# Reshaping a Nanobody Paratope Against a Response Regulator from Aggregatilinea

The target was a response regulator from Aggregatilinea, a member of a family of signalling proteins typically switched by phosphorylation of an aspartate. The surface considered here poses a mixed chemical problem. Along its helices, greasy side chains (L17, V18, L19, L23, L26 and L29) alternate with the positively charged R21 and R25 and the negatively charged E28, while a neighbouring loop contributes F112 and E113. A binder must therefore cover hydrophobic surface without leaving charges unpaired or setting like charges against each other.

The binder was a nanobody, whose three variable loops (CDR1, CDR2 and CDR3) usually make most of the contact. Both the interfaces and the effects on binding described below came from computation, the latter scored on modelled complexes, and nothing was measured. Each candidate was compared with the best design so far, called the parent. Residues are numbered sequentially along each chain.

Target sequence: MLKVERMATILIIEDELVLQRTLRRLLELEGHIVIAADNGIHGVKAAQEHKPDLIFCDIRMPALDGYGTLARLQQSQATASIPFVFMTAKASRTDIEQGLSLGIDNYLTKPFEASELLTIVNDKLYPG

Starting nanobody sequence: QVKLEESGGGLVQAGGSLRLSCAASGSIIFIFAMGWFRQAPGKEREFVADIEPPKPKSYYADSVKGRFTIYRDNYKNTVYLQMNSLKPEDTAVYYCNAADLLLIEAYWGQGTQVTVSS

Here is the predicted structure of the unmutated complex.
């Protein structure tokens, strides 16, 4: 009996273009549809338009950072429940404290391994 | 760590050709893709081309398709960008880049100037 493969729509919000392209390629190889945004403002619009199943978002971005992006998504019932994972450069105590105050329990520290990314994807898309 | 060193930039007349090279050295374990971005003065850095091993597939920006060819020498860990039918609009600093699949890291070179005179 063939396993039913679940295709998901994943939004990547990342301003480093090579990393953004690399993440897209990795997730597409796993069978997912990937939408990319290069800043938080475009990311919010993409989430509202496409209703992805999972969002990865860099914390540090110009203009609207990852926390601002999350806050805007939380203002709408249509996007507030979408699983959200921060990608962060290692080190900032302020970032960790701010994430914990918002109830975020998963972070990807840059640089991160592909296996770490794929584990989080599986856990967020297929809980249990 | 991975170091990327570009070469082959310069001044060329419109309609001419130029070949860029980028050699990777250092801790080269799992380079997934190597490629090129470019940045003209006052503009954002934009994708040009990249190439994946070991199932070599090349990707090109629409603005360079049919004029540029990317290829890779895996023995030398070197990627090449053959640029034909150059236009003044191709004038930019060209940056080599590489993506490490294992660590999901991006590496950048220091850039090489390409100037296309009309």
């Amino acid at each position: 009996m063939l396993k039913v493969e679940r295709m998901a729509t994943i939004l990547i919000i990342e301003d480093e273009l090579v990393l953004q392209r690399t993440l897209r390629r990795l997730l597409e190889l796993e069978g997912h549809i990937v939408i990319a945004a290069d800043n938080g403002i475009h990311g919010v619009k993409a989430a509202q338009e496409h209703k992805p199943d999972l969002i990865f978002c860099d914390i540090r971005m110009p203009a609207l950072d990852g926390y601002g992006t999350l806050a805007r998504l939380q203002q709408s019932q249509a996007t507030a429940s979408i699983p959200f994972v921060f990608m962060t450069a290692k080190a900032s105590r302020t970032d960790i404290e701010q994430g914990l105050s918002l109830g975020i329990d998963n972070y990807l520290t840059k640089p991160f391994e592909a296996s770490e990314l794929l584990t989080i994807v599986n856990d967020k898309l297929y809980p249990g | 760590q991975v170091k990327l060193e570009e070469s082959g930039g310069g001044l060329v007349q419109a309609g001419g050709s130029l070949r860029l090279s980028c050699a990777a050295s250092g801790s080269i374990i799992f380079i997934f893709a190597m490629g090129w971005f470019r940045q003209a003065p006052g503009k954002e850095r934009e994708f040009v081309a990249d190439i994946e091993p070991p199932k070599p597939k090349s990707y090109y920006a629409d603005s360079v398709k049919g004029r540029f060819t990317i290829y890779r020498d895996n023995y030398k860990n070197t990627v090449y960008l053959q640029m034909n039918s150059l236009k003044p609009e191709d004038t930019a600093v060209y940056y080599c880049n590489a993506a490490d699949l294992l660590l999901i890291e991006a590496y950048w070179g220091q850039g090489t100037q390409v100037t296309v005179s009309s």

## 1. Candidate D50T/L102S/A106K

Owing to D50T/L102S/A106K, the complex was predicted to weaken, and the starting design remained the parent. The first substitution lay in CDR2 and the other two in CDR3. Neither the parent nor the candidate could be placed on the target with confidence, so no contacts could be compared. The set exchanged an acid for a neutral polar residue, a greasy side chain for a small polar one, and a small residue for a long, positively charged one. Which of these mattered could not be determined.

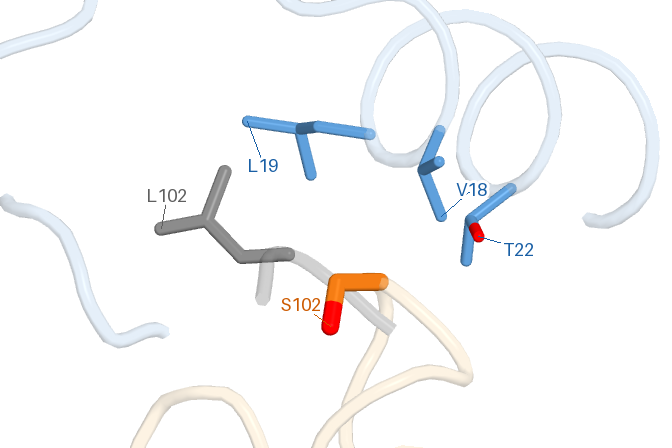
Close-up of L102S, with the old side chain in gray, the new one in orange and target residues V18, L19 and T22 in blue; the old binder is laid onto the new pose. In every panel, a dashed line is a polar contact in that particular model; a bond that most other predictions lack is treated as absent in the text.

## 2. Candidate L102Y/I104F

Our calculations indicated that L102Y/I104F favored complex formation with the target, and the double variant became the parent. Both substitutions were in CDR3, and the model now gave a confident interface. Y102 packed against target residues P111 and E113 and shared a backbone-to-backbone hydrogen bond with F112. F104 packed among E14, L19, L23, M87, K110 and F112, while its own backbone hydrogen-bonded to K110. The larger aromatic side chains probably offered more surface to this partly greasy region, although the two contributions were not separated.

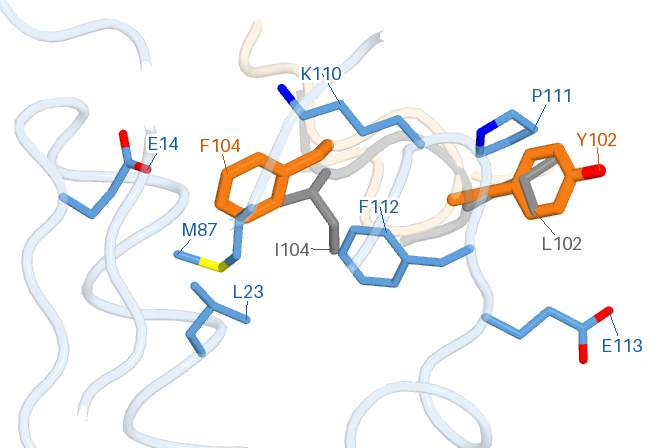
Close-up of I104F and L102Y with target residues E14, L23, M87, K110, P111, F112 and E113, the old binder laid onto the new pose.

## 3. Candidate D50R/L101K

For the D50R/L101K variant, the predicted binding affinity declined sharply, and the parent was retained. In the parent, D50 of CDR2 formed a salt bridge with the target's R25, and L101 of CDR3 packed on T22. With both replaced, no dependable pose was found. D50R put a positive charge where a negative one had paired with an arginine, so repulsion may have contributed. L101K changed at the same time, and the loss could not be assigned to either substitution.

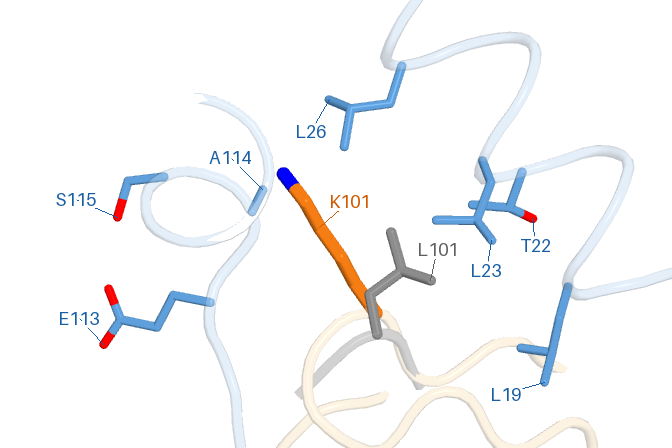
Close-up of L101K with target residues L19, T22, L23, L26, E113, A114 and S115, the variant laid onto the earlier design's pose.

## 4. Candidate F104Y

The binder bearing F104Y was predicted to engage the target about as tightly as the parent did, and F104 was kept. This CDR3 substitution was tested alone. Y104 gained a hydrogen bond to the target's E14 and still packed on E14, L19, M87, K110 and F112. It lost the packing on L23 and the backbone hydrogen bond to K110. The new polar contact may roughly have offset those losses, both side chains being aromatic and similar in size.

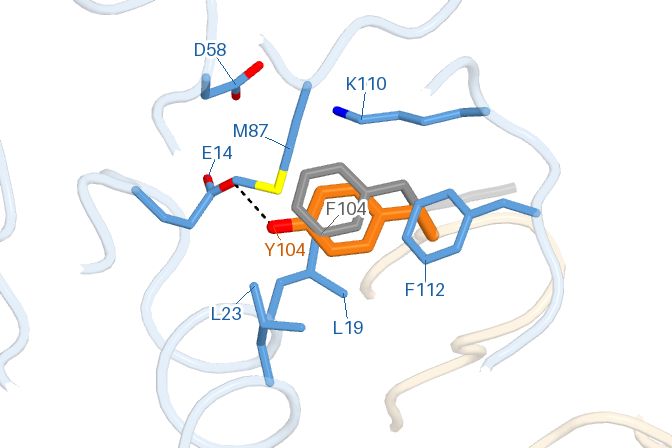
Close-up of F104Y with target residues E14, L19, L23, D58, M87, K110 and F112.

## 5. Candidate L101I/Y102K/A106T

Here is the call for L101I/Y102K/A106T: predicted binding was far down, and the parent stayed in place. All three positions lie in CDR3. In the parent, L101 packed on the target's T22, Y102 packed on P111 and E113 and held its backbone bond to F112, and A106 packed on E16, V18 and L19. None of these contacts could be placed reliably in the candidate. Y102K replaced an aromatic ring with a flexible charged chain, which may have suited the P111 surface less well, but three simultaneous changes prevent any firm assignment.

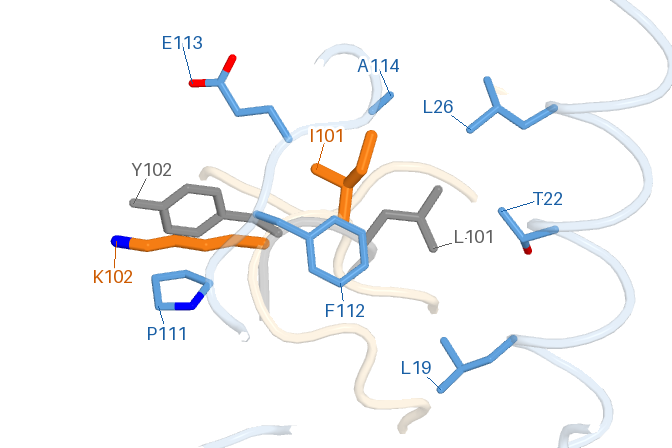
Close-up of L101I and Y102K with target residues L19, T22, L26, P111, F112, E113 and A114, the variant laid onto the earlier design's pose.

## 6. Candidate Y59F/L101R

Owing to Y59F/L101R, the complex was predicted to weaken, and the parent was unchanged. In CDR2, F59 packed on the target's R25 just as Y59 had. In CDR3, L101 had packed on T22, whereas R101 made only a slight contact with F112. The neighbouring F104 also lost its packing on E14 and M87 and its backbone hydrogen bond to K110. The altered contacts thus centred on CDR3, where a bulky charge may have fitted poorly among greasy residues, though the pair was not tested separately.

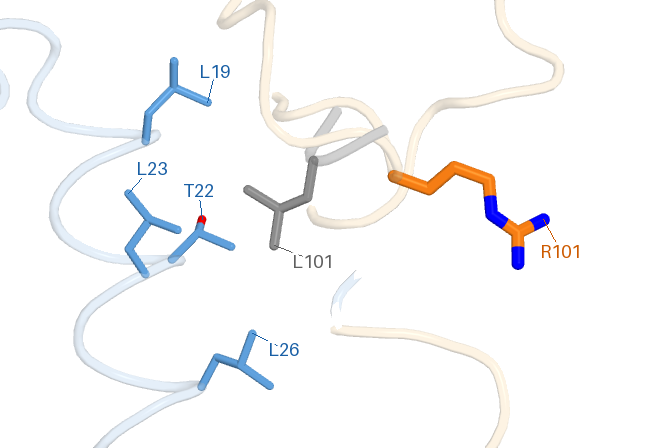
Close-up of L101R with target residues L19, T22, L23 and L26.

## 7. Candidate E105D/A106S

Our calculations indicated that E105D/A106S strongly disfavored complex formation with the target, and the parent was kept. Both are small changes in CDR3. E105 had made only marginal contact with the target's L19, while A106 had packed on E16, V18 and L19. Neither replacement had a trustworthy position in the model. Serine is more polar than alanine and may have been less at ease beside V18 and L19, but the contacts do not account for so large a predicted loss.

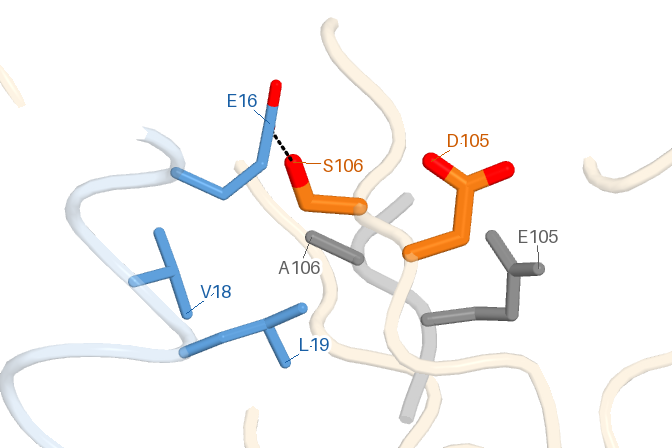
Close-up of A106S and E105D with target residues E16, V18 and L19.

## 8. Candidate E52L

For the E52L variant, the predicted binding affinity held about steady, and E52 was retained. In the parent, this CDR2 glutamate both packed on the target's R25 and formed a salt bridge with it. L52 kept the packing but could not keep the charge pairing, and the framework residue W108 lost its contact with E16. The salt bridge therefore seems to have added little net benefit in this pose, where leucine's greasy surface may have compensated.

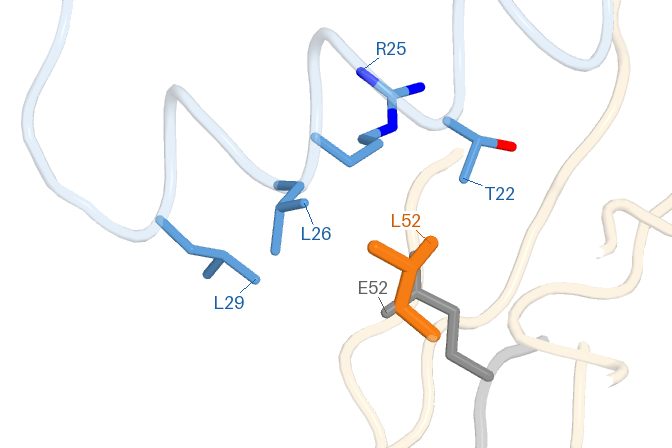
Close-up of E52L with target residues T22, R25, L26 and L29.

## 9. Candidate Y59G/A99K

The binder bearing Y59G/A99K was predicted to engage the target far less tightly than the parent did, and it was set aside. Y59 of CDR2 had packed on the target's R25, and A99 of CDR3 on T22. The candidate had no reliable pose. Glycine has no side chain with which to cover R25, which may explain part of the loss. A99K simultaneously placed a long, positive residue where a small neutral one had sat, so the two effects remain entangled.

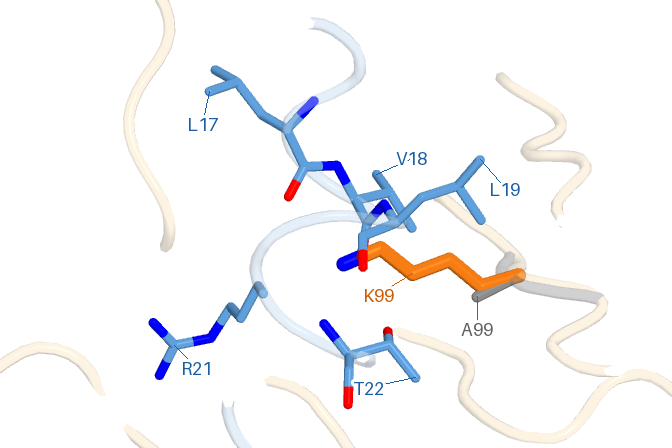
Close-up of A99K with target residues L17, V18, L19, R21 and T22, the variant laid onto the earlier design's pose.

## 10. Candidate A33V/L103T/A106D

Here is the call for A33V/L103T/A106D: predicted binding was up, and the triple variant became the parent. The binder also shifted on the target. V33 of CDR1, where alanine had made no steady contact, now packed on R21 and R25. In CDR3, T103 touched F112 slightly, in place of L103's equally slight contact with K110 and P111, and D106 packed on V18 alone rather than on E16, V18 and L19.

Elsewhere, F37 packed on R21 and N97 hydrogen-bonded to it. In exchange, F32 and L101 left T22, and E52 lost its salt bridge with R25 and came near the like-charged E28. Fuller coverage of R21 may have outweighed these losses, but no single substitution can be credited.

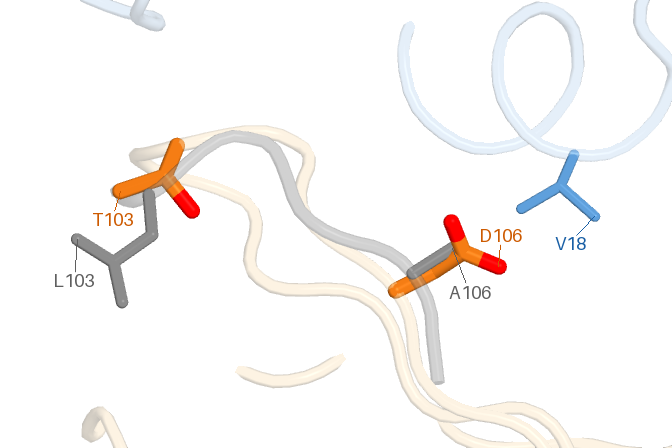
Close-up of A106D and L103T with target residue V18, the old binder laid onto the new pose.

## 11. Candidate Y59H/Y102F

Owing to Y59H/Y102F, the complex was predicted to weaken, and the parent remained. In the shifted pose, Y59 packed on the target's R25 and hydrogen-bonded to E28. H59 kept the packing but hydrogen-bonded to R25 instead. In CDR3, F102 preserved the backbone-to-backbone hydrogen bond that Y102 had made with A114. Losing the polar link to E28 may have contributed, although the pair was not resolved into its parts.

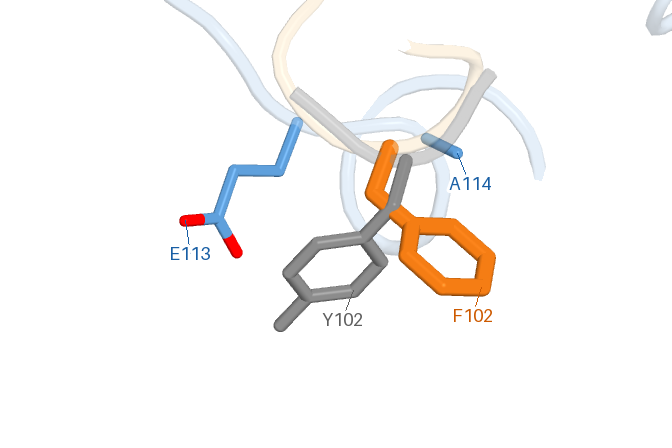
Close-up of Y102F with target residues E113 and A114.

## 12. Candidate V33S/Y102L

Our calculations indicated that V33S/Y102L strongly disfavored complex formation with the target, and the parent was retained. V33 had packed on the target's R21 and R25, and Y102 had bonded through its backbone to A114. Neither contact survived in a confident form. Serine is smaller and more polar than valine, so it may have covered the arginine side chains less well, but Y102L could equally have played a part.

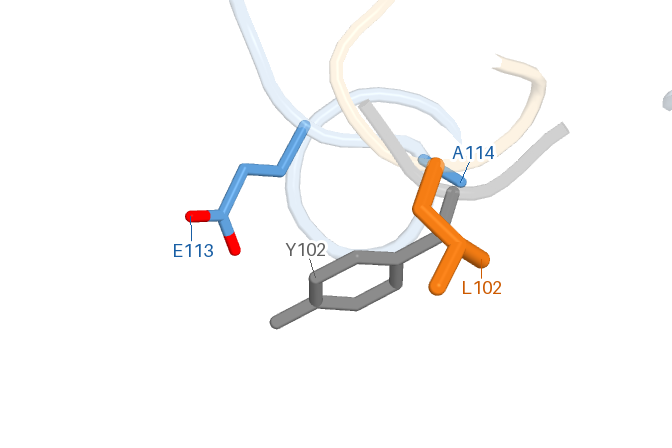
Close-up of Y102L with target residues E113 and A114.

## 13. Candidate N97E

For the N97E variant, the predicted binding affinity declined, and N97 was kept. This CDR3 substitution stood alone, so the effect belongs to it. N97 had packed on the target's V18 and hydrogen-bonded to R21. E97 formed a salt bridge with R21, but the packing on V18 disappeared, as did that of F37 on R21. The charge pairing apparently did not repay the lost packing.

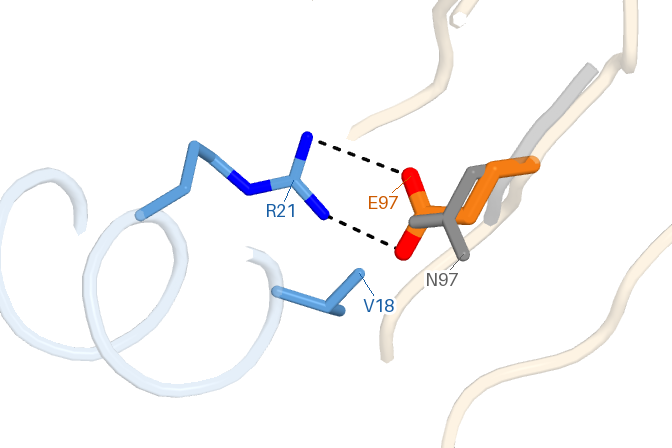
Close-up of N97E with target residues V18 and R21.

## 14. Candidate D100N

The binder bearing D100N was predicted to engage the target more tightly than the parent did, and it became the new parent. Again a single CDR3 residue was responsible. Both D100 and N100 made only a fleeting contact with the target's T22, so the contacts do not explain the gain. The substitution removed a negative charge while leaving a side chain of similar size, but how that helped remains open.

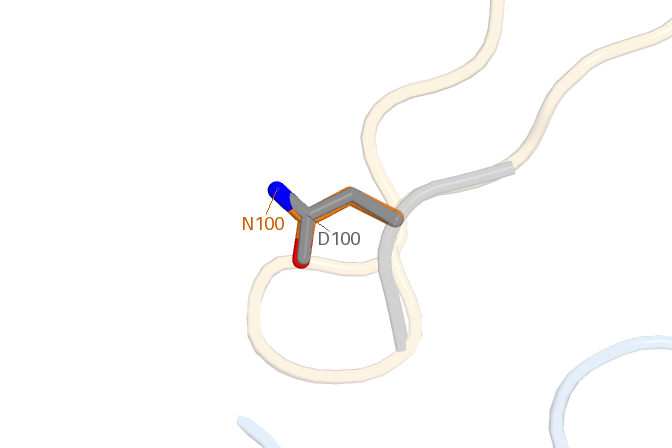
Close-up of D100N, with no target residue close enough to be drawn.

## 15. Candidate Y102I/T103K

Here is the call for Y102I/T103K: predicted binding was down, and the parent was unchanged. I102 kept the backbone-to-backbone hydrogen bond with the target's A114 but lost the side-chain packing on that residue. T103 had only grazed F112 and E113, whereas K103 packed on E113. Opposite charges there might have been expected to help, so the contacts offer no clear reason for the decline.

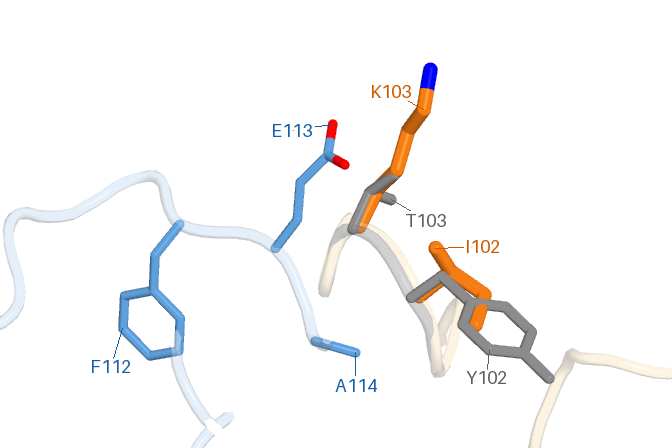
Close-up of Y102I and T103K with target residues F112, E113 and A114.

## 16. Candidate L101S/Y102W

Owing to L101S/Y102W, the complex was predicted to weaken greatly, and the parent was kept. L101 had packed on the target's R25 and L26, while Y102 had packed on A114 and bonded to its backbone. The candidate could not be positioned with confidence. Serine offers much less greasy surface than leucine for covering L26, a plausible contribution, but the bulky tryptophan arrived with it and the two were not distinguished.

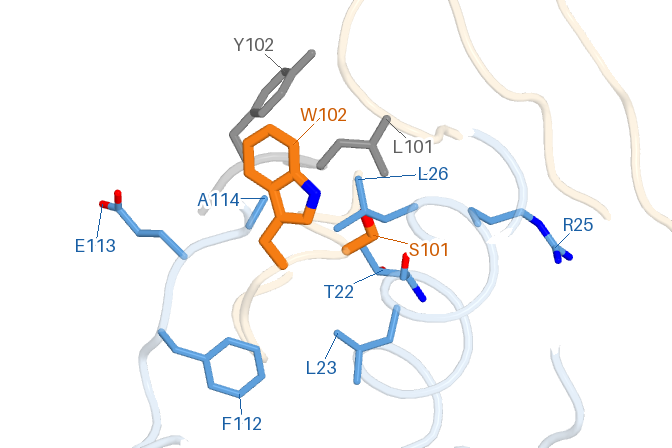
Close-up of Y102W and L101S with target residues T22, L23, R25, L26, F112, E113 and A114, the variant laid onto the earlier design's pose.

## 17. Candidate E52L/Y102D

Our calculations indicated that E52L/Y102D favored complex formation with the target, and the pair was carried forward. E52 had packed on the target's R25 but sat near the like-charged E28. L52 kept the contact with R25 and added packing on L29. D102 retained the backbone-to-backbone hydrogen bond with A114, though not the side-chain packing. Relief of the repulsion near E28 may have helped, but the contribution of Y102D was not isolated.

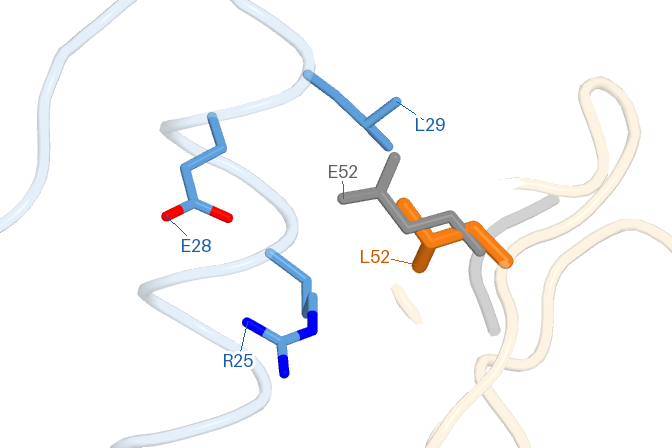
Close-up of E52L with target residues R25, E28 and L29.

## The final design

The last candidate was the best overall, and was predicted to bind far more strongly than the starting design. It carried A33V, E52L, D100N, L102D, L103T, I104F and A106D.

Final nanobody sequence: QVKLEESGGGLVQAGGSLRLSCAASGSIIFIFVMGWFRQAPGKEREFVADILPPKPKSYYADSVKGRFTIYRDNYKNTVYLQMNSLKPEDTAVYYCNAANLDTFEDYWGQGTQVTVSS

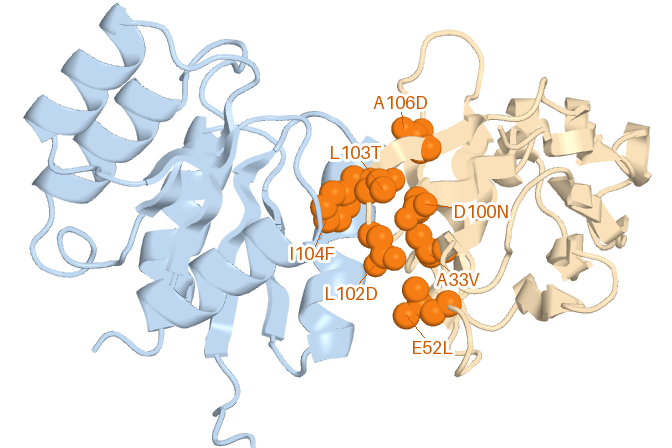
The whole final complex, with the target in pale blue, the binder in pale orange and the side chains that differ from the start shown as orange spheres.

## What this target wants from a binder

The predictions favored an aromatic residue at binder position 104. In the final model, F104 lay among the target's L19, T22, L23, L26, F112, E113 and A114. Tyrosine did about as well in the earlier pose, so the ring seems to matter more than its hydroxyl.

The target's R21 and R25 called for both negative charge and packing. D50 formed salt bridges with both, and the candidates that replaced it with threonine or arginine fell behind, always alongside other changes. V33, F37, F47 and Y59 packed around these arginines. Substitutions of Y59 by phenylalanine, histidine or glycine appeared only in losing pairs, which supports tyrosine without proving it. More acid was not automatically better: N97 outperformed glutamate in a direct test, apparently because packing was lost.

At position 101, the predictions favored leucine, which packed on L26 in the final model. Lysine, arginine, serine and even isoleucine all occurred in weaker candidates, though never alone. A99, small and neutral, suited the contact with T22, and its replacement by lysine accompanied a large loss.

Other positions depended on context. Leucine at 52 was neutral while glutamate could pair with R25, but belonged to a winning pair once that glutamate sat near E28. Position 102 contributed mainly a backbone bond to A114, and its best side chain remains uncertain, since aspartate succeeded only alongside E52L. Asparagine at 100 was favored on its own, for reasons the contacts do not reveal. D106 arrived in a winning trio, whereas lysine, threonine and serine there accompanied losses.

Overall, the predictions favored a greasy, partly aromatic CDR3, an acid at position 50 facing the arginines, and close packing around them. They advised against positive charge near R21 and R25, polar replacements for L101, and acids beside E28.